A nanobody against a DUF2917 domain-containing protein from Nostocales

Target sequence: MLRSKQTISLPILITLKQNQSFRLPELVDELQVFSGCAWMTVAGQDIILNNQQIASIPHSKEGAIISPIGQEILILELRTKATSLIQ

Starting nanobody: QVQLQESGGGLVQPGGSLRLSCAASGFVSSIILMRWYRQAPGEEREFVAFILAGNGKTNYADSVKGRFTISRDNGKNTLYLQMNSLKPEDTAVYFCVATRELQPDSWGQGTQVTVSS

This is the structural model for those sequences.
Amino acid sequence: MLRSKQTISLPILITLKQNQSFRLPELVDELQVFSGCAWMTVAGQDIILNNQQIASIPHSKEGAIISPIGQEILILELRTKATSLIQ
Amino acid sequence: QVQLQESGGGLVQPGGSLRLSCAASGFVSSIILMRWYRQAPGEEREFVAFILAGNGKTNYADSVKGRFTISRDNGKNTLYLQMNSLKPEDTAVYFCVATRELQPDSWGQGTQVTVSS
Repeated sequence: MLRSKQTISLPILITLKQNQSFRLPELVDELQVFSGCAWMTVAGQDIILNNQQIASIPHSKEGAIISPIGQEILILELRTKATSLIQ
Repeated sequence: QVQLQESGGGLVQPGGSLRLSCAASGFVSSIILMRWYRQAPGEEREFVAFILAGNGKTNYADSVKGRFTISRDNGKNTLYLQMNSLKPEDTAVYFCVATRELQPDSWGQGTQVTVSS
């Protein structure tokens, strides 16, 4: 029996305010910051993203968590590398 | 959903200028990000510029910085791209893109810009 695939369509844009965090869906392997500064925790490491950076997300069984740093609303786009190459 | 219609493309000589327009309709009040992309024949779509709806912050691809200006008329839901000092390598179909949170991008049909002597 084949498993039905019900996935979130990427890319998508999300916003995070102070005191919000977001666990990245497993299909997300790249992100771009459009505004604000992000703190990403993945595989026991902290990664800081700013200035409209594009970053690859290391795979981790615990997943990646992203939060804003500072007072500016964090605006970011979640991507898969295959989708990014096509677009 | 958002509907986008580009206009203002055409044929222009090197060094010339064009102003592209993109009229947005539908659920325009929830747009967070607007962009211009371009695509030359046989190539992938290339980012050109973006503008954030909330604070007007802009950014540009290195290849167009200083020559192109993205802007938006908040009252008329229209996105613009002022293109100055045009070069043959700017020849492409230009697409307007609007993005709402947690929604797929909305794309226009594109407008052709041709820079040729």

The site lies mainly on target strands, which present nonpolar Leu13, Ile14, Phe34 and Ile75 along with polar Thr15, Gln52, Glu77 and Arg79. Target loops add Pro11, Asn51 and Glu72. Edits always refer to the nanobody, which is numbered sequentially rather than by an antibody scheme. All structures and effects on binding described here are computed, and none comes from a laboratory test.

Round 1. E101D+D105P alters CDR3, where Glu101 packs against target Ile14 and Thr15 and hydrogen-bonds to the latter, while Asp105 lies near the like charge of target Glu77. The predicted outcome is a gain in binding, and both edits are kept. Asp101 retains the hydrogen bonds, Pro105 rests on target Pro11, and binder Gln103 gains a backbone hydrogen bond with target Leu13. Relief of repulsion and a stiffer loop may help, though neither edit is tested alone.

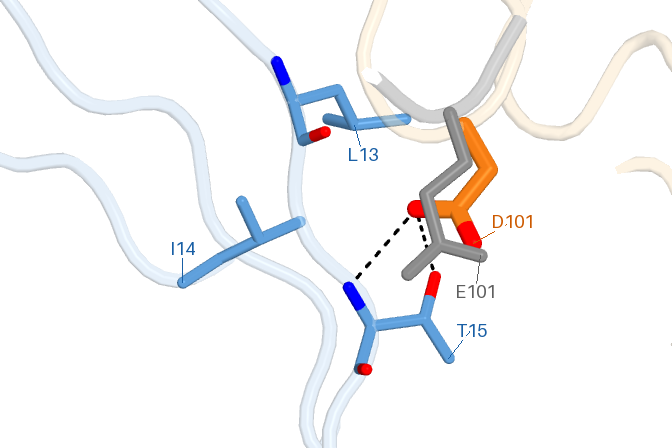
E101D beside target Leu13, Ile14 and Thr15, with the old side chain gray, the new one orange and target residues blue. The close-ups each come from a single predicted structure, whose polar contacts are dashed; a bond that most other predictions lack is treated as absent in the text.

Round 2. Consider K57R, which replaces a CDR2 lysine hydrogen-bonded to target Asn51. Predicted binding stays about the same, and the edit is not kept. Arg57 forms a salt bridge with target Glu72, perhaps trading one polar contact for another of similar worth.

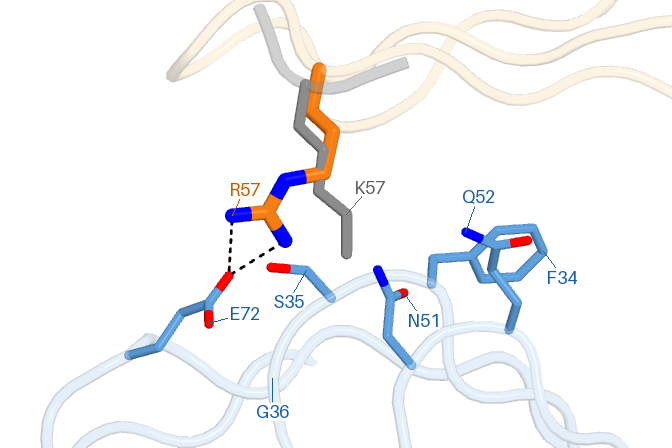
K57R with target Phe34, Asn51, Gln52 and Glu72.

Round 3. F50D+K57H changes two CDR2 residues: Phe50, which lies against target Phe34, and Lys57, the partner of target Asn51. Predicted binding moves sharply downward, and the pair is discarded. No reliable pose emerges. A carboxylate is probably a poor substitute for a ring beside Phe34, but the histidine may share the blame.

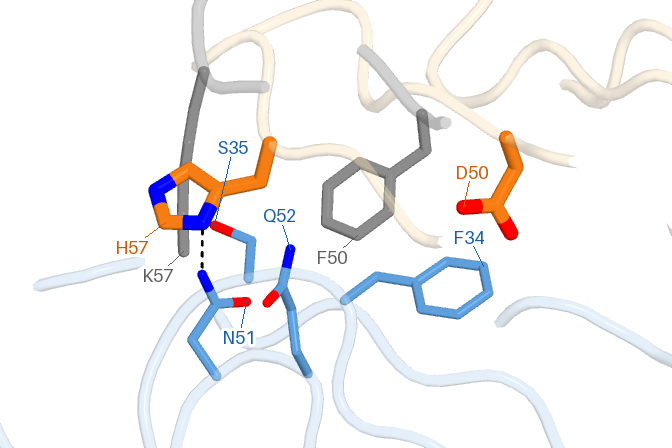
F50D+K57H with target Phe34, Ser35, Asn51 and Gln52.

Round 4. T99S removes a methyl group from a CDR3 residue that touches target Leu13. The predicted affinity exceeds that of the best design so far, and the edit is carried forward. Ser99 still touches Leu13, while binder Leu52 loses its packing against target Phe34. These contacts do not explain the gain.

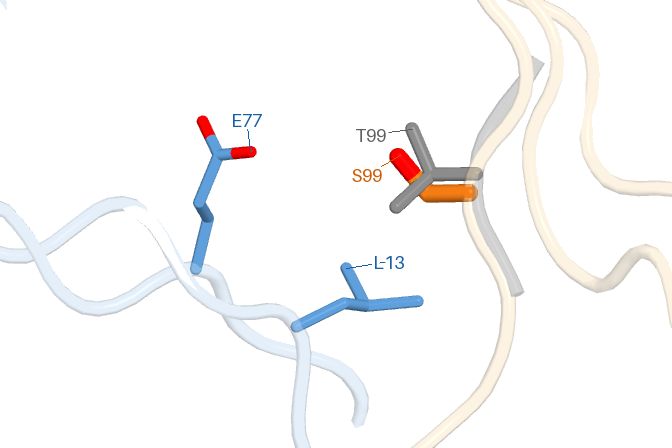
T99S with target Leu13 and Glu77.

Round 5. L33F+R35I edits CDR1. Leu33 sits against target Leu13 and Phe34, and Arg35 forms a salt bridge with target Glu77, though it is also near target Arg79. The predicted outcome is a large loss of binding, and the pair is dropped. The model cannot place the nanobody with confidence. Crowding by the ring, loss of the salt bridge or both could be responsible.

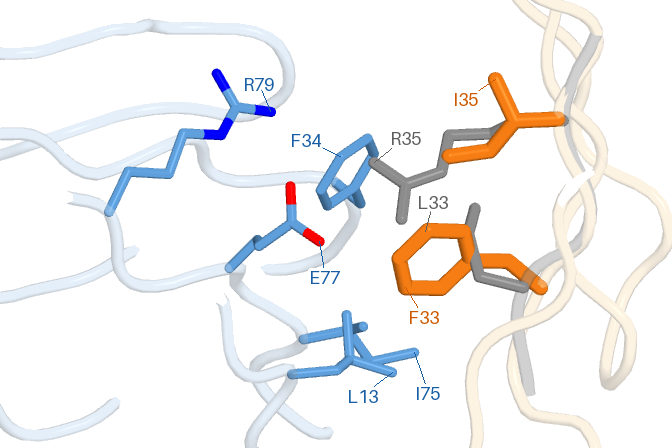
L33F+R35I laid onto the earlier design's pose, with target Leu13, Phe34, Glu77 and Arg79.

Round 6. Take I32Y+R35Y, which replaces CDR1 Ile32, nestled against target Leu13, Thr15 and Ile75, and again the arginine paired with target Glu77. It is predicted to worsen binding greatly and is set aside. The pose is again uncertain. Tyrosine lacks the charge to complement Glu77 and may be too bulky at position 32.

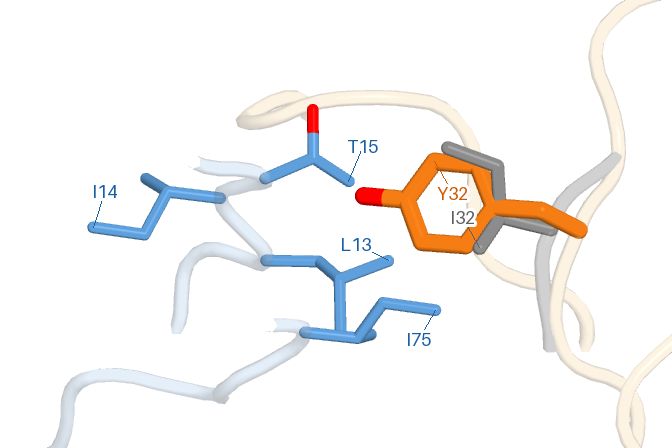
I32Y laid onto the earlier design's pose, with target Leu13, Ile14, Thr15 and Ile75.

Round 7. L33F+R35F puts rings in place of the leucine touching target Leu13 and Phe34 and the arginine bridging to target Glu77. The predicted direction is steeply downward, and neither edit is kept. No dependable pose results. The loss of Arg35 is common to rounds 5 to 7, which suggests that its charge matters, although a second edit accompanies it each time.

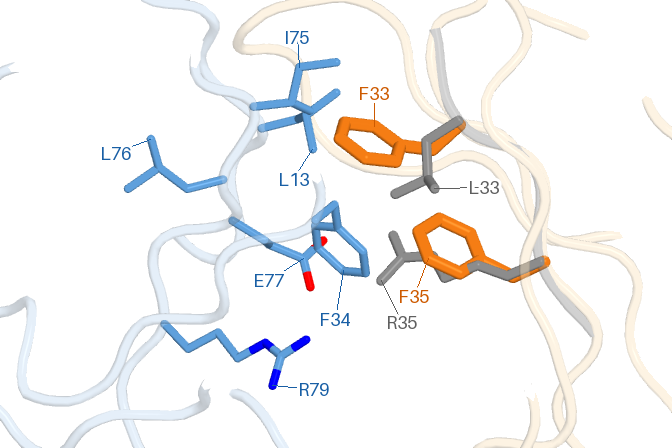
L33F+R35F laid onto the earlier design's pose, with target Leu13, Phe34, Glu77 and Arg79.

Round 8. K57Y replaces a lysine that now only grazes target Asn51. The expected affinity roughly equals that of the best design so far, so lysine stays. Tyr57 leans on target Gln52. The position appears to accept quite different long side chains.

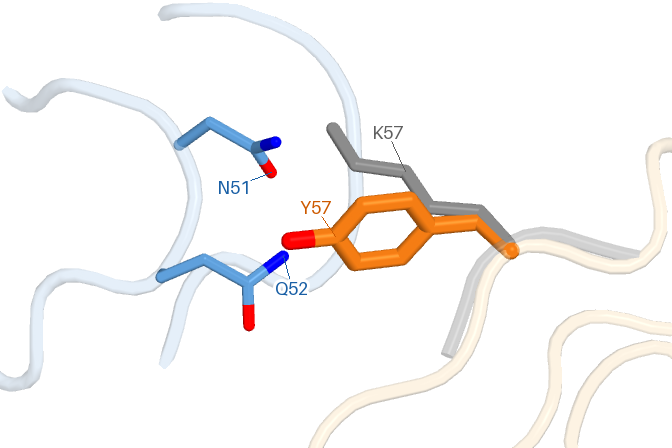
K57Y with target Asn51 and Gln52.

Round 9. S29D+K57R changes CDR1 Ser29, which has no lasting target contact, and Lys57, lightly in touch with target Asn51. The predicted outcome is a gain in binding, and both edits are adopted. Arg57 again pairs with target Glu72, while Asp29 finds no steady partner. K57R alone made little difference on an earlier design, so the aspartate may contribute indirectly, but the credit cannot be assigned.

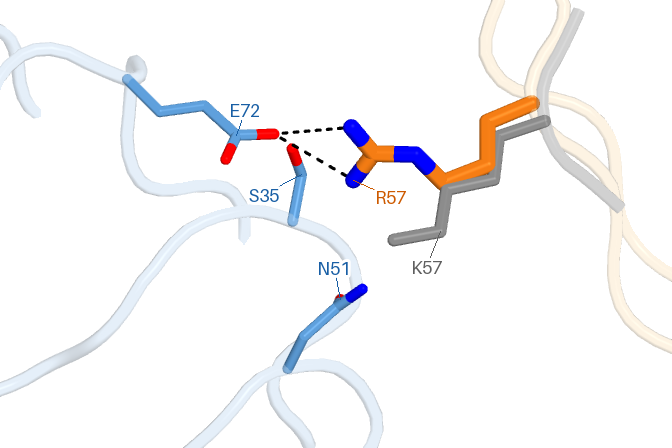
K57R with target Ser35, Asn51 and Glu72.

Round 10. Consider L52D, at a CDR2 leucine that only brushes target Phe34, Ser35 and Ile75. It is predicted to weaken binding greatly and is rejected. Asp52 stays faintly in touch with Ser35 and Ile75 but not Phe34, and binder Leu102 picks up packing against target Ile14. The likely cost is a charge partly shielded from water beside nonpolar groups.

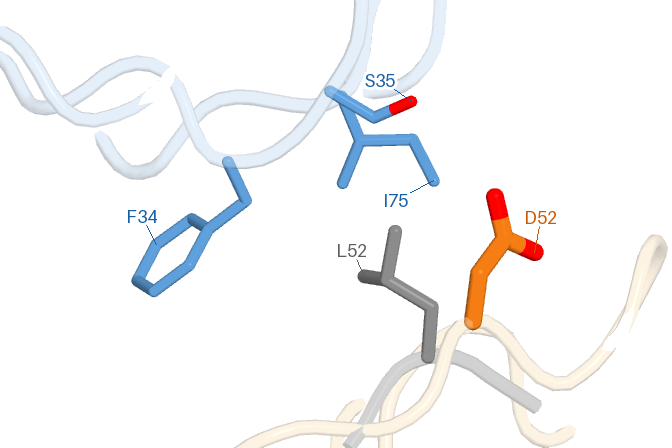
L52D with target Phe34, Ser35 and Ile75.

Round 11. R100L+D101Q edits CDR3. Arg100 skims target Leu13, while Asp101 hydrogen-bonds to target Thr15 and by now also forms a salt bridge with target Arg3. Predicted binding moves downward, and the pair is left behind. Leu100 comes no closer to packing on Leu13. Gln101 keeps the hydrogen bonds and, like binder Leu102, gains contact with target Ile14, but the salt bridge is gone. That loss is a plausible cause, though R100L may contribute.

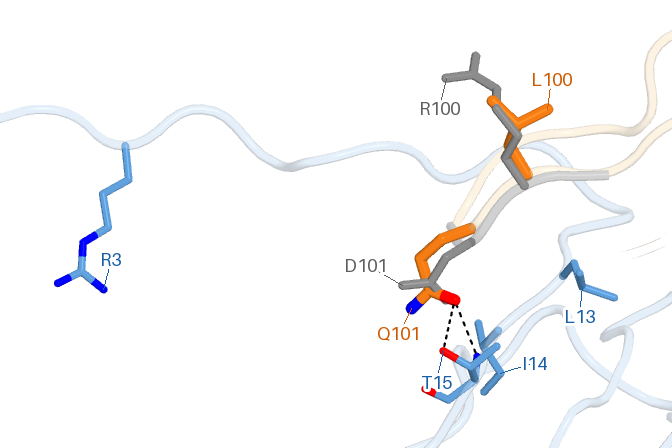
R100L+D101Q with target Arg3, Leu13, Ile14 and Thr15.

Round 12. I32W+F50T enlarges the residue against target Leu13, Thr15 and Ile75 and shrinks the one against target Phe34 and Gln52. The predicted affinity falls far below that of the best design so far, which stands. The pose shifts, Trp32 loses Leu13, and Thr50 scarcely reaches Phe34. The nonpolar fit probably suffers at both places.

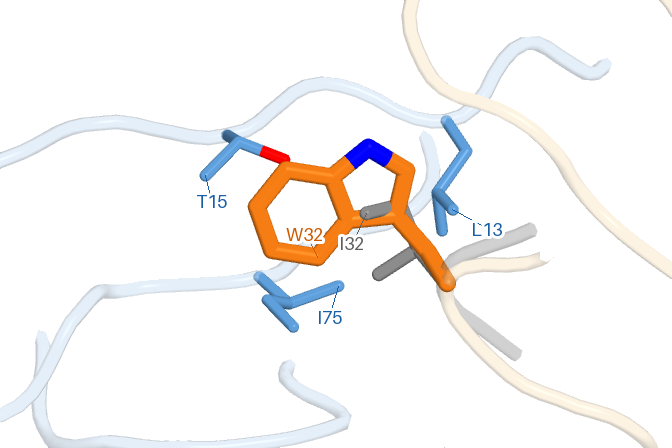
I32W with target Leu13, Thr15 and Ile75.

Round 13. L33Q+F50I changes Leu33, against target Leu13 and Phe34, and Phe50, against target Phe34 and Gln52. The predicted outcome is a large loss of binding, and the edits are dropped. The model settles on no trustworthy pose. A polar amide and a shorter side chain may together leave Phe34 poorly covered.

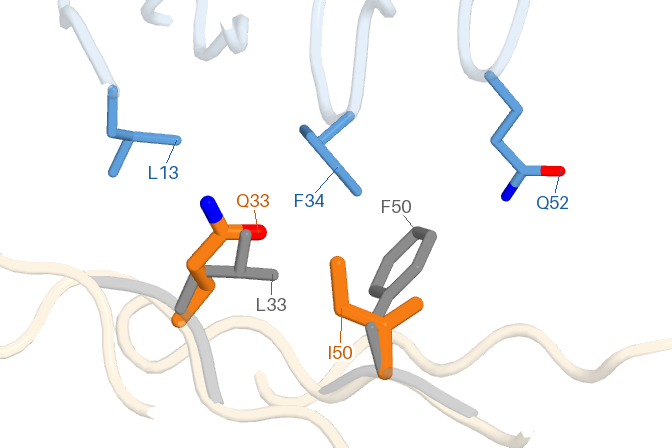
L33Q+F50I laid onto the earlier design's pose, with target Leu13, Phe34 and Gln52.

Round 14. Take F50R+N59S in CDR2, where Phe50 contacts target Phe34 and Gln52, and Asn59 both packs against and hydrogen-bonds to Gln52. It is predicted to leave binding much as it is, and is not adopted. Arg50 lies against Phe34, both new residues hydrogen-bond to Gln52, and binder Leu33 loses target Leu13. Arginine's length and flat, charged tip may cover the ring as aspartate, threonine and isoleucine cannot.

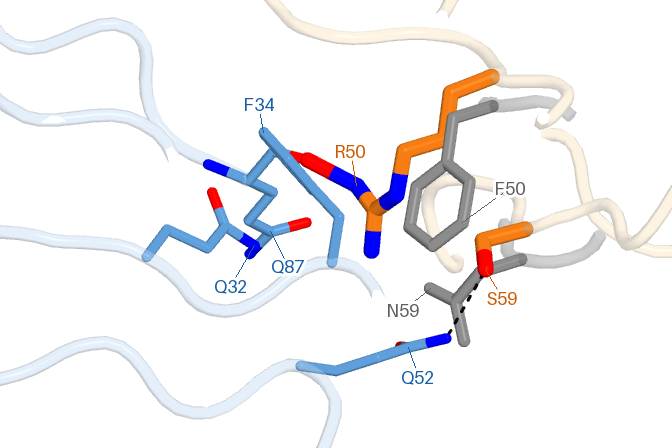
F50R+N59S with target Gln32, Phe34, Gln52 and Gln87.

Round 15. L33I moves the branch point of the side chain touching target Leu13 and Phe34. Predicted binding shows no clear movement, and leucine is retained. Ile33 keeps both contacts, and binder Leu52 now packs against target Ile75. Similar size and nonpolar character seem sufficient here.

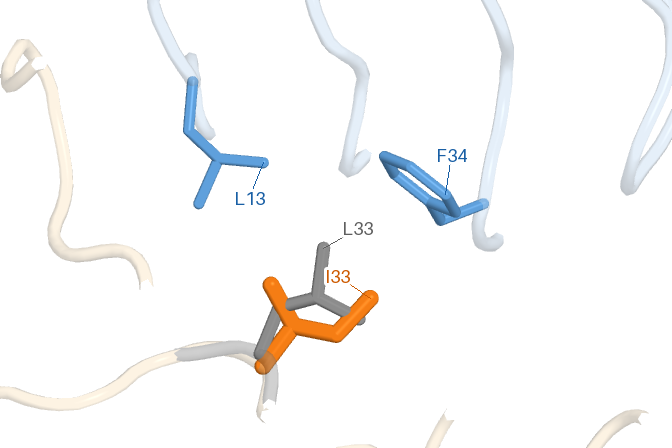
L33I with target Leu13 and Phe34.

Round 16. R57K+L102F changes the partner of target Glu72 and CDR3 Leu102, which packs against target Arg3 and Phe22 and makes backbone hydrogen bonds with target Lys5 and Leu13. The expected affinity about matches that of the best design so far, and the pair is not kept. Lys57 returns to target Asn51. Phe102 holds the Leu13 bond and contacts target Lys5, Ile12, Ile14 and Phe22, so new packing may offset the contacts lost.

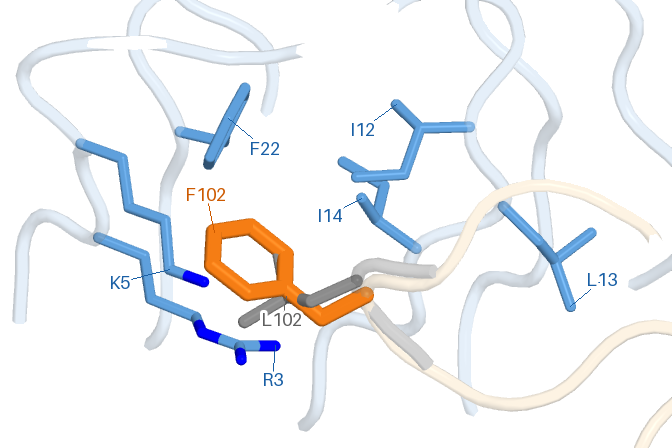
L102F with target Arg3, Lys5, Ile12, Leu13, Ile14 and Phe22.

The best design overall is that of round 9, carrying S29D+K57R+T99S+E101D+D105P. Its predicted binding is far better than that of the start, and its interface is modelled with moderate confidence.

Final nanobody: QVQLQESGGGLVQPGGSLRLSCAASGFVDSIILMRWYRQAPGEEREFVAFILAGNGRTNYADSVKGRFTISRDNGKNTLYLQMNSLKPEDTAVYFCVASRDLQPPSWGQGTQVTVSS

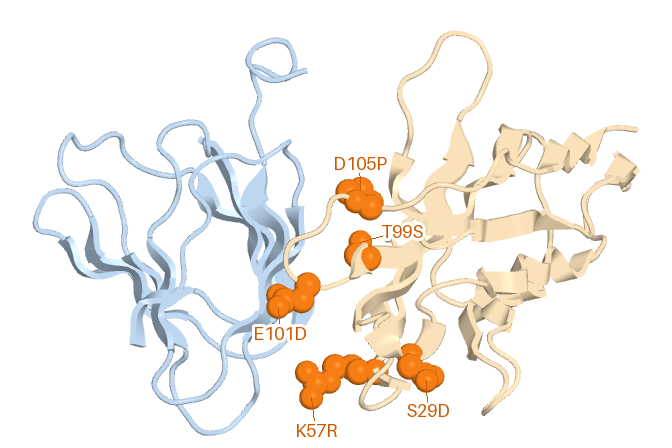
The final complex, with the target pale blue, the nanobody pale orange and side chains that differ from the start as orange spheres.

The predictions favor a binder that covers target Leu13, Phe34 and Ile75 with medium-sized aliphatic residues: isoleucine at 32, leucine or isoleucine at 33, and leucine at 52. Binder position 50 suits a large side chain that reaches target Phe34, position 59 a hydrogen-bond partner for target Gln52, and position 35 an arginine facing target Glu77. Position 57 is more permissive, accepting lysine, arginine or tyrosine.

In CDR3, the predictions favor Ser99, an aspartate at 101 that serves target Thr15 and Arg3, backbone bonds from 102 and 103 to target Leu13, and proline at 105 in place of an acid near target Glu77. They argue against aspartate at 52 and, less firmly because the edits come in pairs, against rings at 32 or 33, glutamine at 33, shorter side chains at 50, and loss of the charge at 35 or 101.